# Tuning an antibody against the RNA-binding protein KhpA

Target, bacterial KhpA: MVELVEYIAKNLVENPQKVEITSVKEKDELRITLRVEQNDMGKVIGKQGKIAKAIRSILKAVSLKENIKVNLEIEEIK

Starting antibody Fv: VH: QVQLQQSGAELMKPGASVKISCKATGYNFPIAYMAWVKQRPGHGLEWIGEILPLVSQANYNEKFKGKATFTADTSSNTAYMQLSSLTSEDSAVYYCARKSLSSIAYDYWGQGTTLTVSS VL: DIQMTQTTSSLSASLGDRVTISCRASQDIDDDLNWYQQKPDGTVKLLIYYADELESGVPSRFSGSGSGTDYSLTISNLEQEDIATYFCQQGYSDTITFGGGTKLEIK

Backbone model:
Amino acid sequence: MVELVEYIAKNLVENPQKVEITSVKEKDELRITLRVEQNDMGKVIGKQGKIAKAIRSILKAVSLKENIKVNLEIEEIK
Amino acid sequence: QVQLQQSGAELMKPGASVKISCKATGYNFPIAYMAWVKQRPGHGLEWIGEILPLVSQANYNEKFKGKATFTADTSSNTAYMQLSSLTSEDSAVYYCARKSLSSIAYDYWGQGTTLTVSS
Amino acid sequence: DIQMTQTTSSLSASLGDRVTISCRASQDIDDDLNWYQQKPDGTVKLLIYYADELESGVPSRFSGSGSGTDYSLTISNLEQEDIATYFCQQGYSDTITFGGGTKLEIK
């Protein structure tokens, strides 16, 4: 799951070397945090959040297939 | 250059099944959606659905569930659509079209595959 | 399903003219509206995405406008190569739909 998010993000951003991913398993949920640099936020969120919504939709489809719950947060690297 | 090359025209009898291919070159095939679109005179363009090859996730227009089945082969960068139980209503030109996660629009289209179903 | 209506099915104009093709959605689609050109040989090409964004490599004589339910494609200074059918398409819902198309002919 984390590897899937990493693969997708690195193909969307201008600076894949600045992609950071952390995850925490809470109960029956995997919480993934994707961090990108400021200039790449638009490339992962998209207009009206459309790209972020697409990424979350992919993760939902895979999470159902693997029978786990996944939550994605997208943040700027500080 | 992004290019989508579709398989050739098909002539089929009612009740048969057909598999149309769409070979992609020039981009990272697994990470972009591949859609299928039906065009008949008088019916305009109908979206059949799309598949994301990376995870084999397909989303179908409800009208085509049970009619169309999508697969993708990431080793050959080829998407497939199978149409089952063919009738004359399935006679059309079928297009594949790419939607990358970044573009949110169908920015590249195949040349079309003509399917004729006749008794 | 969101119905996309192009009320003009065919349109004739002269070289050099400005034409406007209309597209109406059955509900607000939040600018998630794309325009495509289908040439007589069947070749399909993206022109405009997200209502008003010009696709790379598309001539600047093409422009898109509108919001909510009402959208337009404008072609200024018509050229012979603009003979085609033009389709709008919404991407707002999970089920993608197209307008019926507007066939453009040059007099």

HC and LC mark the antibody's heavy and light chains, and residues without either label belong to KhpA. Numbering is sequential along each chain.

The site was mostly helical. The HC covered a hydrophobic patch around Leu4, Tyr7, Ile58, Ala61 and Val62, while the LC faced a positively charged stretch containing Lys47, Gln48 and Lys50.

Every structure and outcome here was computed, not measured. Each round mutated the baseline, the best design so far, and was compared with it.

## Round 1: HC Tyr33→Phe / LC Tyr50→Ile

HC Tyr33 only grazed Ile58, and LC Tyr50 rested against Lys47 and Gln48. Following these mutations, the antibody was predicted to bind more tightly and became the baseline.

The pose shifted, with HC Phe33 against Ser57, Ile58 and Ala61, and LC Ile50 against Lys47 and Lys50. Losing the hydroxyl may have helped the HC ring settle, though this round could not separate the mutations.

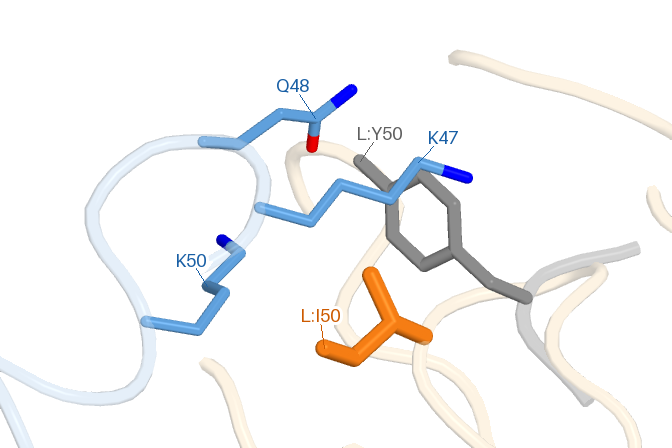
LC Tyr50→Ile near Lys47, Gln48 and Lys50, with the old side chain gray, the new one orange and target residues blue. Each close-up shows one of several predicted models, with close polar atoms joined by dashes; a bond that most other predictions lack is treated as absent in the text.

## Round 2: LC Asp32→Ser / LC Ile50→Leu

LC Asp32 touched Lys50, and LC Ile50 touched Lys47 and Lys50. With both replacements in place, modelled engagement was worse, and the baseline stayed.

LC Ser32 hydrogen-bonded to Lys50, and LC Leu50 still met both lysines. Removing a negative charge or moving the side chain's branch could explain the loss.

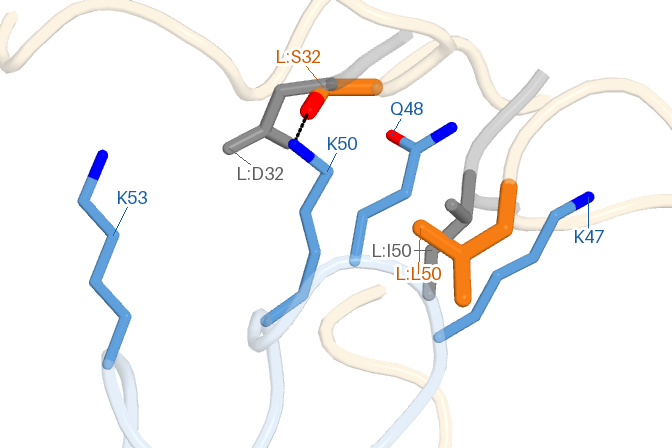
LC Asp32→Ser / LC Ile50→Leu with Lys47, Gln48, Lys50 and Lys53.

## Round 3: HC Ile104→Met / LC Ile50→Tyr

HC Ile104 lay against Lys50 and Ala54, and LC Ile50 against Lys47 and Lys50. The prediction was that this pair greatly weakened binding, so it was dropped.

No reliable pose emerged, leaving no contacts to explain why.

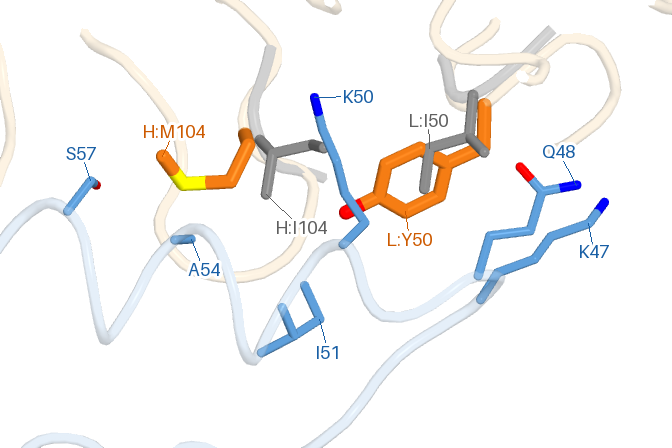
HC Ile104→Met / LC Ile50→Tyr with Lys47, Lys50, Ile51 and Ala54.

## Round 4: HC Phe33→His

HC Phe33 covered Ser57, Ile58 and Ala61. When histidine went in, predicted affinity fell, and phenylalanine was kept.

HC His33 merely brushed Ile58, and HC Leu52 lost Ala61. A smaller, more polar ring probably suited this greasy surface less well.

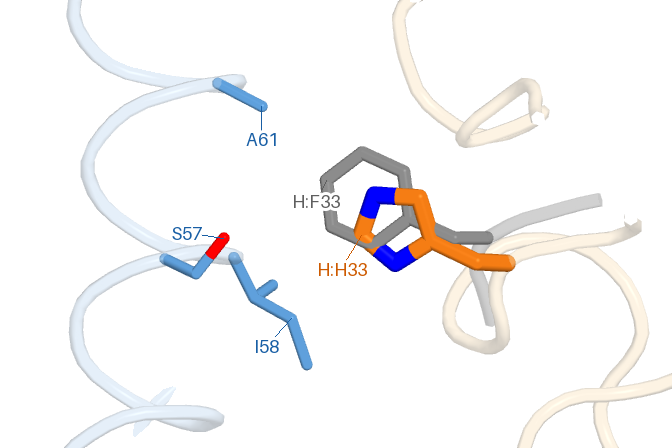
HC Phe33→His with Ser57, Ile58 and Ala61.

## Round 5: LC Asp32→Gln

LC Asp32 sat against Lys50. Following the switch to glutamine, the antibody was expected to bind far less tightly, so aspartate stayed.

The complex could not be modelled with confidence. A preference for a short acid near the lysines was plausible, but no contacts could confirm it.

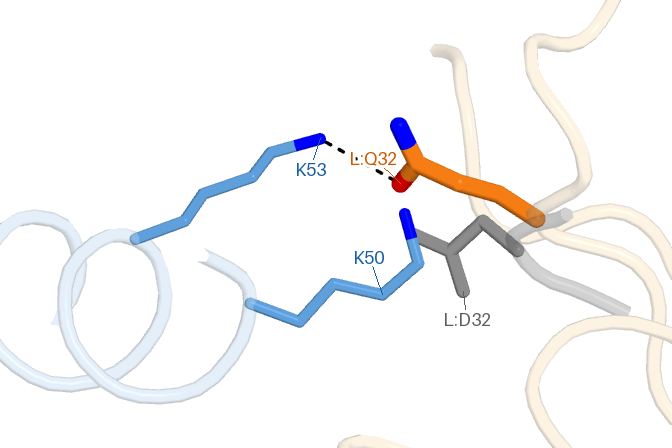
LC Asp32→Gln with Lys50 and Lys53.

## Round 6: HC Ile104→Pro

HC Ile104, in CDR-H3, contacted Lys50 and Ala54. With proline in place, computed engagement was far better, giving a new baseline.

HC Pro104 kept the Lys50 contact, and HC Leu101 gained Ile55. Proline restricts the backbone, so it may have held the loop in a favorable shape. The contacts alone hardly explained so large a gain.

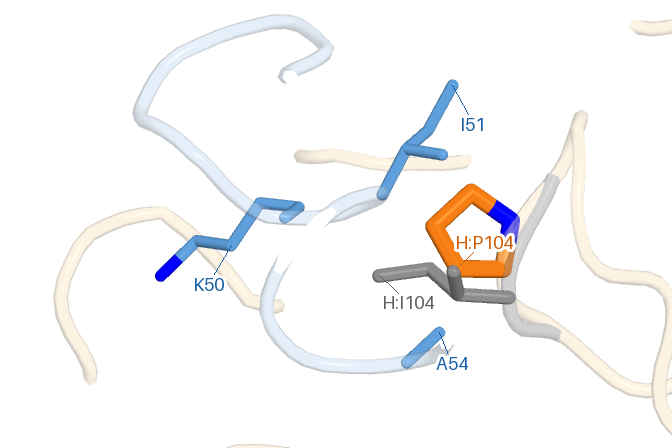
HC Ile104→Pro with Lys50, Ile51 and Ala54.

## Round 7: HC Leu101→Val

In the same loop, HC Leu101 reached Ile8, Leu12, Ala54 and Ile55. Valine was predicted to strengthen binding and was carried forward.

HC Val101 retained only Leu12, so extra contact was not the explanation. Perhaps a compact, beta-branched residue fitted with less strain.

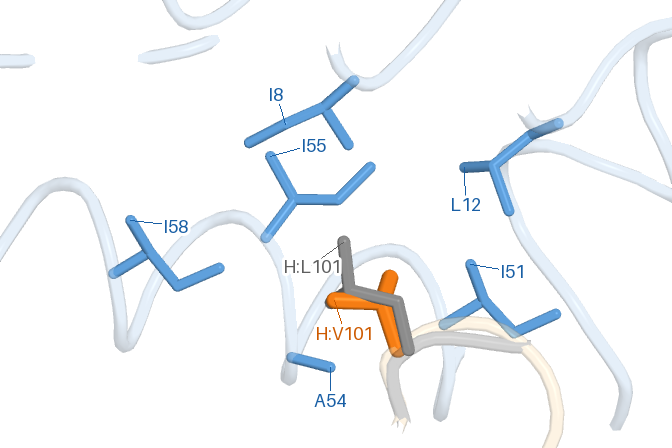
HC Leu101→Val with Ile8, Leu12, Ala54, Ile55 and Ile58.

## Round 8: LC Ile50→Tyr / LC Tyr92→Glu

LC Ile50 leaned on Lys47 and Lys50, while the backbone of LC Tyr92 hydrogen-bonded to Lys53. When both mutations went in, predicted affinity fell sharply, and neither was kept.

LC Tyr50 bonded to Gln48 and touched Lys50, and LC Glu92 formed a salt bridge with Lys53. However, LC Asp30 lost its backbone hydrogen bond and salt bridge to Lys50, possibly outweighing those gains.

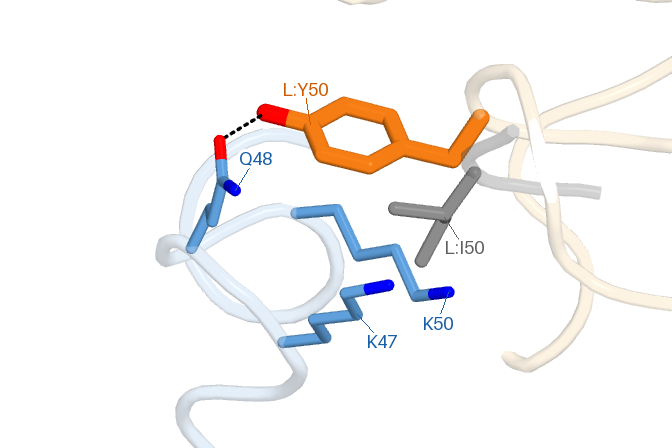
LC Ile50→Tyr with Lys47, Gln48 and Lys50.

## Round 9: LC Ile29→Val

LC Ile29, in CDR-L1, had no consistent contact with KhpA. Following its shortening, modelled binding was less tight, and the baseline stood.

Valine made no lasting contact either, though some HC contacts shifted. The effect was presumably indirect, perhaps through poorer support for the loop.

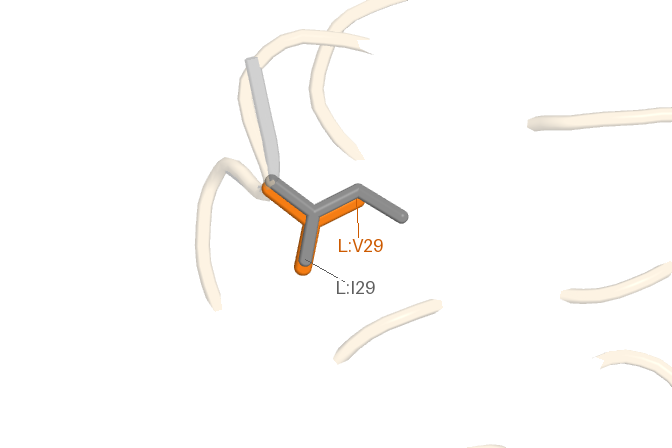
LC Ile29→Val, with no target residue close enough to draw.

## Round 10: HC Gln57→Glu / LC Ile50→Tyr

HC Gln57 touched Ala61, and LC Ile50 spanned Lys47 and Lys50. With this pair in place, predicted engagement was far worse, so it was discarded.

HC Glu57 still touched Ala61, but LC Tyr50 met only Lys50. LC Asp32 lost Lys50, and LC Tyr92 lost its bond to Lys53, suggesting a loosened LC grip.

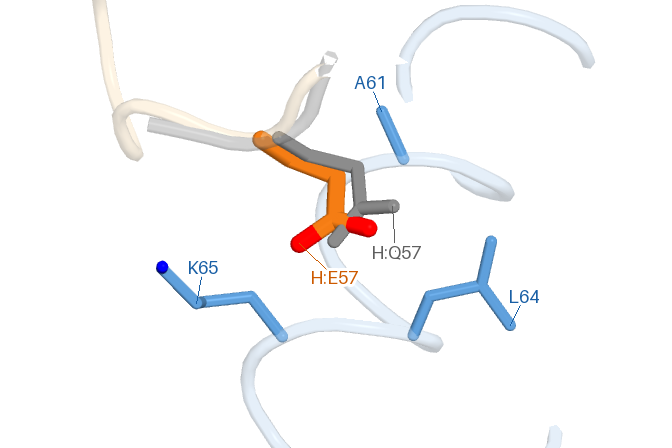
HC Gln57→Glu with Ala61, Leu64 and Lys65.

## Round 11: LC Ile50→Leu / LC Gly91→Pro

LC Ile50 contacted Lys47 and Lys50, while LC Gly91 skimmed Lys53. The computed verdict was that these mutations weakened binding, and the baseline remained.

LC Leu50 kept both lysines, and LC Pro91 only grazed Lys50 and Lys53. LC Asp32 gained a salt bridge to Lys50 as LC Asp30 lost its bonds there. Either mutation might have disturbed the neighboring loops.

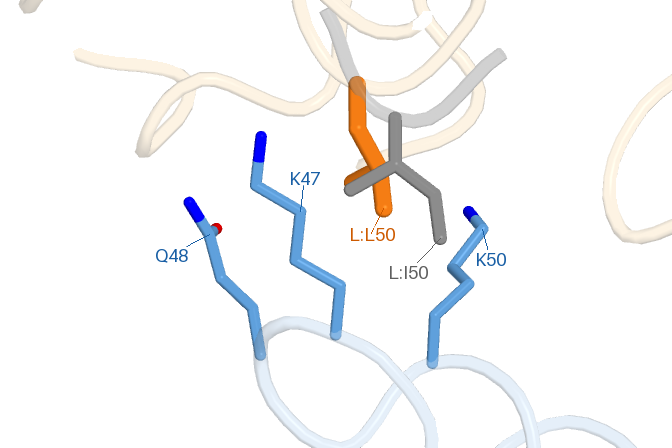
LC Ile50→Leu with Lys47, Gln48 and Lys50.

## Round 12: HC Gln57→Arg / LC Ile50→Tyr

HC Gln57 rested on Ala61, and LC Ile50 on Lys47 and Lys50. When these replacements went in, expected affinity dropped steeply, and both were set aside.

HC Arg57 reached Ala61 and Leu64, but HC Phe33 lost Ala61, and LC Tyr50 touched only Lys50. Opposite charges at HC position 57 had now fared similarly, casting suspicion on the shared tyrosine.

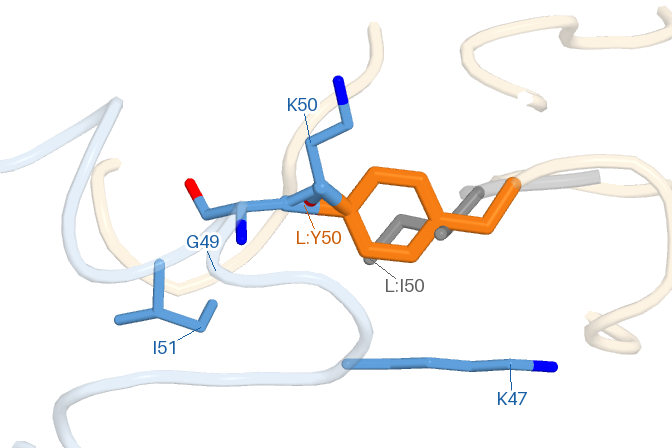
LC Ile50→Tyr with Lys47, Gly49, Lys50 and Ile51.

## Round 13: HC Phe33→Tyr

HC Phe33 lay across Ser57, Ile58 and Ala61. Following the return to tyrosine, the antibody was predicted to bind much less tightly, so phenylalanine stayed.

HC Tyr33 traded that packing for hydrogen bonds to Ser57, including its backbone. As with histidine, a polar group seemed to cost the ring its snug fit.

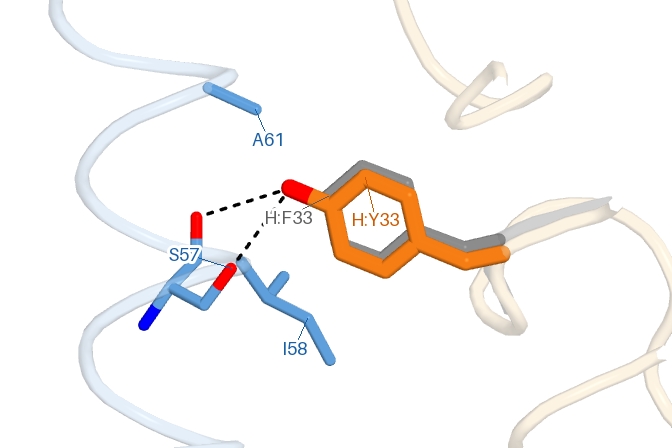
HC Phe33→Tyr with Ser57, Ile58 and Ala61.

## Round 14: HC Phe33→Tyr / LC Ile50→His

HC Phe33 met Ser57, Ile58 and Ala61, and LC Ile50 met Lys47 and Lys50. With both replaced, modelled engagement was far worse, and the baseline held.

HC Tyr33 bonded to Ser57 and touched Ile58. LC His50 kept both lysines and bonded to Gln48, which LC Asp31 released. Since the tyrosine alone had been costly, histidine's share was unclear.

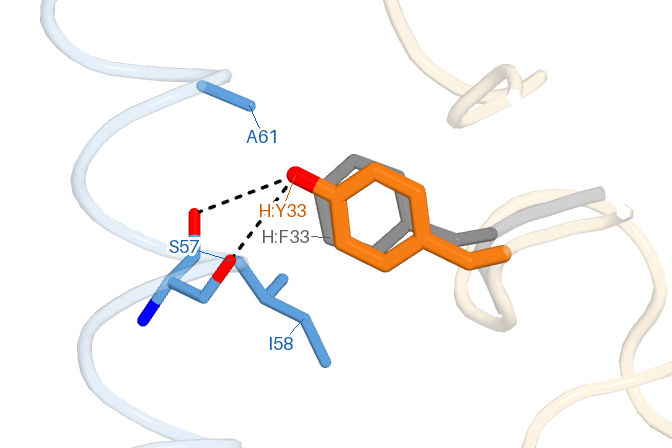
HC Phe33→Tyr beside Ser57, Ile58 and Ala61.

## Round 15: HC Ala32→Leu / LC Tyr92→Glu

HC Ala32 had no regular target contact, and LC Tyr92 bonded to Lys53 through its backbone. The prediction was that this pair strengthened binding, making it the baseline.

HC Leu32 just brushed Ile58. LC Glu92 kept the backbone bond and added salt bridges to Lys50 and Lys53, though LC Glu53 lost its bridge to Lys47. Charge pairing was a plausible benefit, but neither mutation was tested alone.

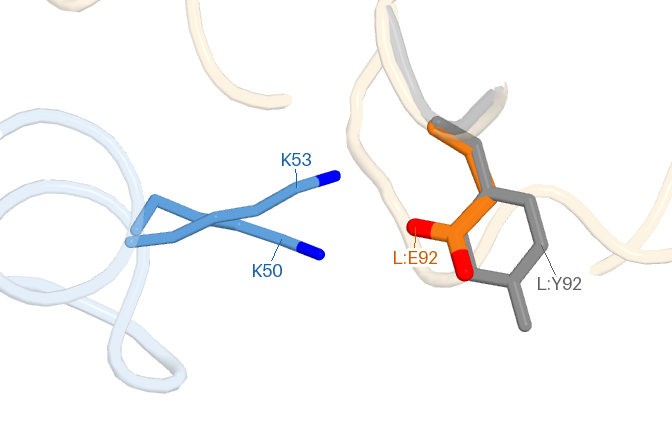
LC Tyr92→Glu with Lys50 and Lys53.

## Round 16: LC Ile50→Tyr

LC Ile50 touched Lys47 and Lys50, and its backbone now bonded to Lys47. When tyrosine went in alone, predicted affinity fell, so isoleucine stayed.

LC Tyr50 contacted only Lys50, and LC Asp32, LC Glu53 and LC Gly91 lost lysine interactions too. The bulky ring apparently disrupted its neighbors' fit.

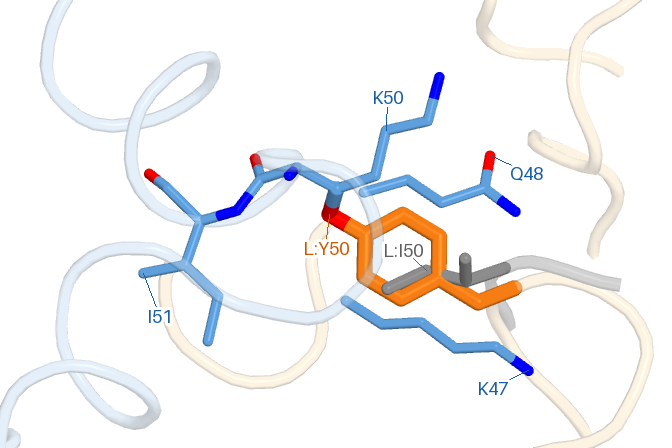
LC Ile50→Tyr with Lys47, Gln48, Lys50 and Ile51.

## What KhpA wants from a binder

The best design came from round 15: VH: QVQLQQSGAELMKPGASVKISCKATGYNFPILFMAWVKQRPGHGLEWIGEILPLVSQANYNEKFKGKATFTADTSSNTAYMQLSSLTSEDSAVYYCARKSVSSPAYDYWGQGTTLTVSS VL: DIQMTQTTSSLSASLGDRVTISCRASQDIDDDLNWYQQKPDGTVKLLIYIADELESGVPSRFSGSGSGTDYSLTISNLEQEDIATYFCQQGESDTITFGGGTKLEIK

It carried HC Ala32→Leu / HC Tyr33→Phe / HC Leu101→Val / HC Ile104→Pro / LC Tyr50→Ile / LC Tyr92→Glu. Its interface was confidently modelled, and its predicted binding was far better than the starting antibody's.

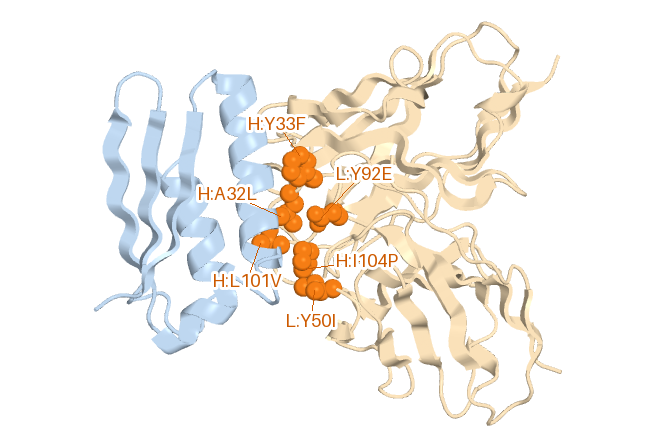
The whole final complex, with KhpA pale blue, the antibody pale orange and side chains that differ from the start as orange spheres.

On the helices, the predictions favored nonpolar HC side chains: HC Phe33 over Ile58 and Ala61, compact HC Val101 against Leu12, and rigid HC Pro104 beside Lys50. HC Ile31, Leu52, Leu54 and Val55 also lined this surface but were never varied.

Around Lys47, Lys50 and Lys53, they favored LC Ile50 surrounded by acids. LC Asp32 had the most direct support, while LC Asp30 and LC Asp52 went untested and LC Glu92 was tried only in pairs.

They argued against polar rings at HC position 33, tyrosine at LC position 50, neutralizing LC Asp32 and trimming LC Ile29. Overall, they favored a close nonpolar fit bordered by negative charge, and new hydrogen bonds did not make up for losing that fit.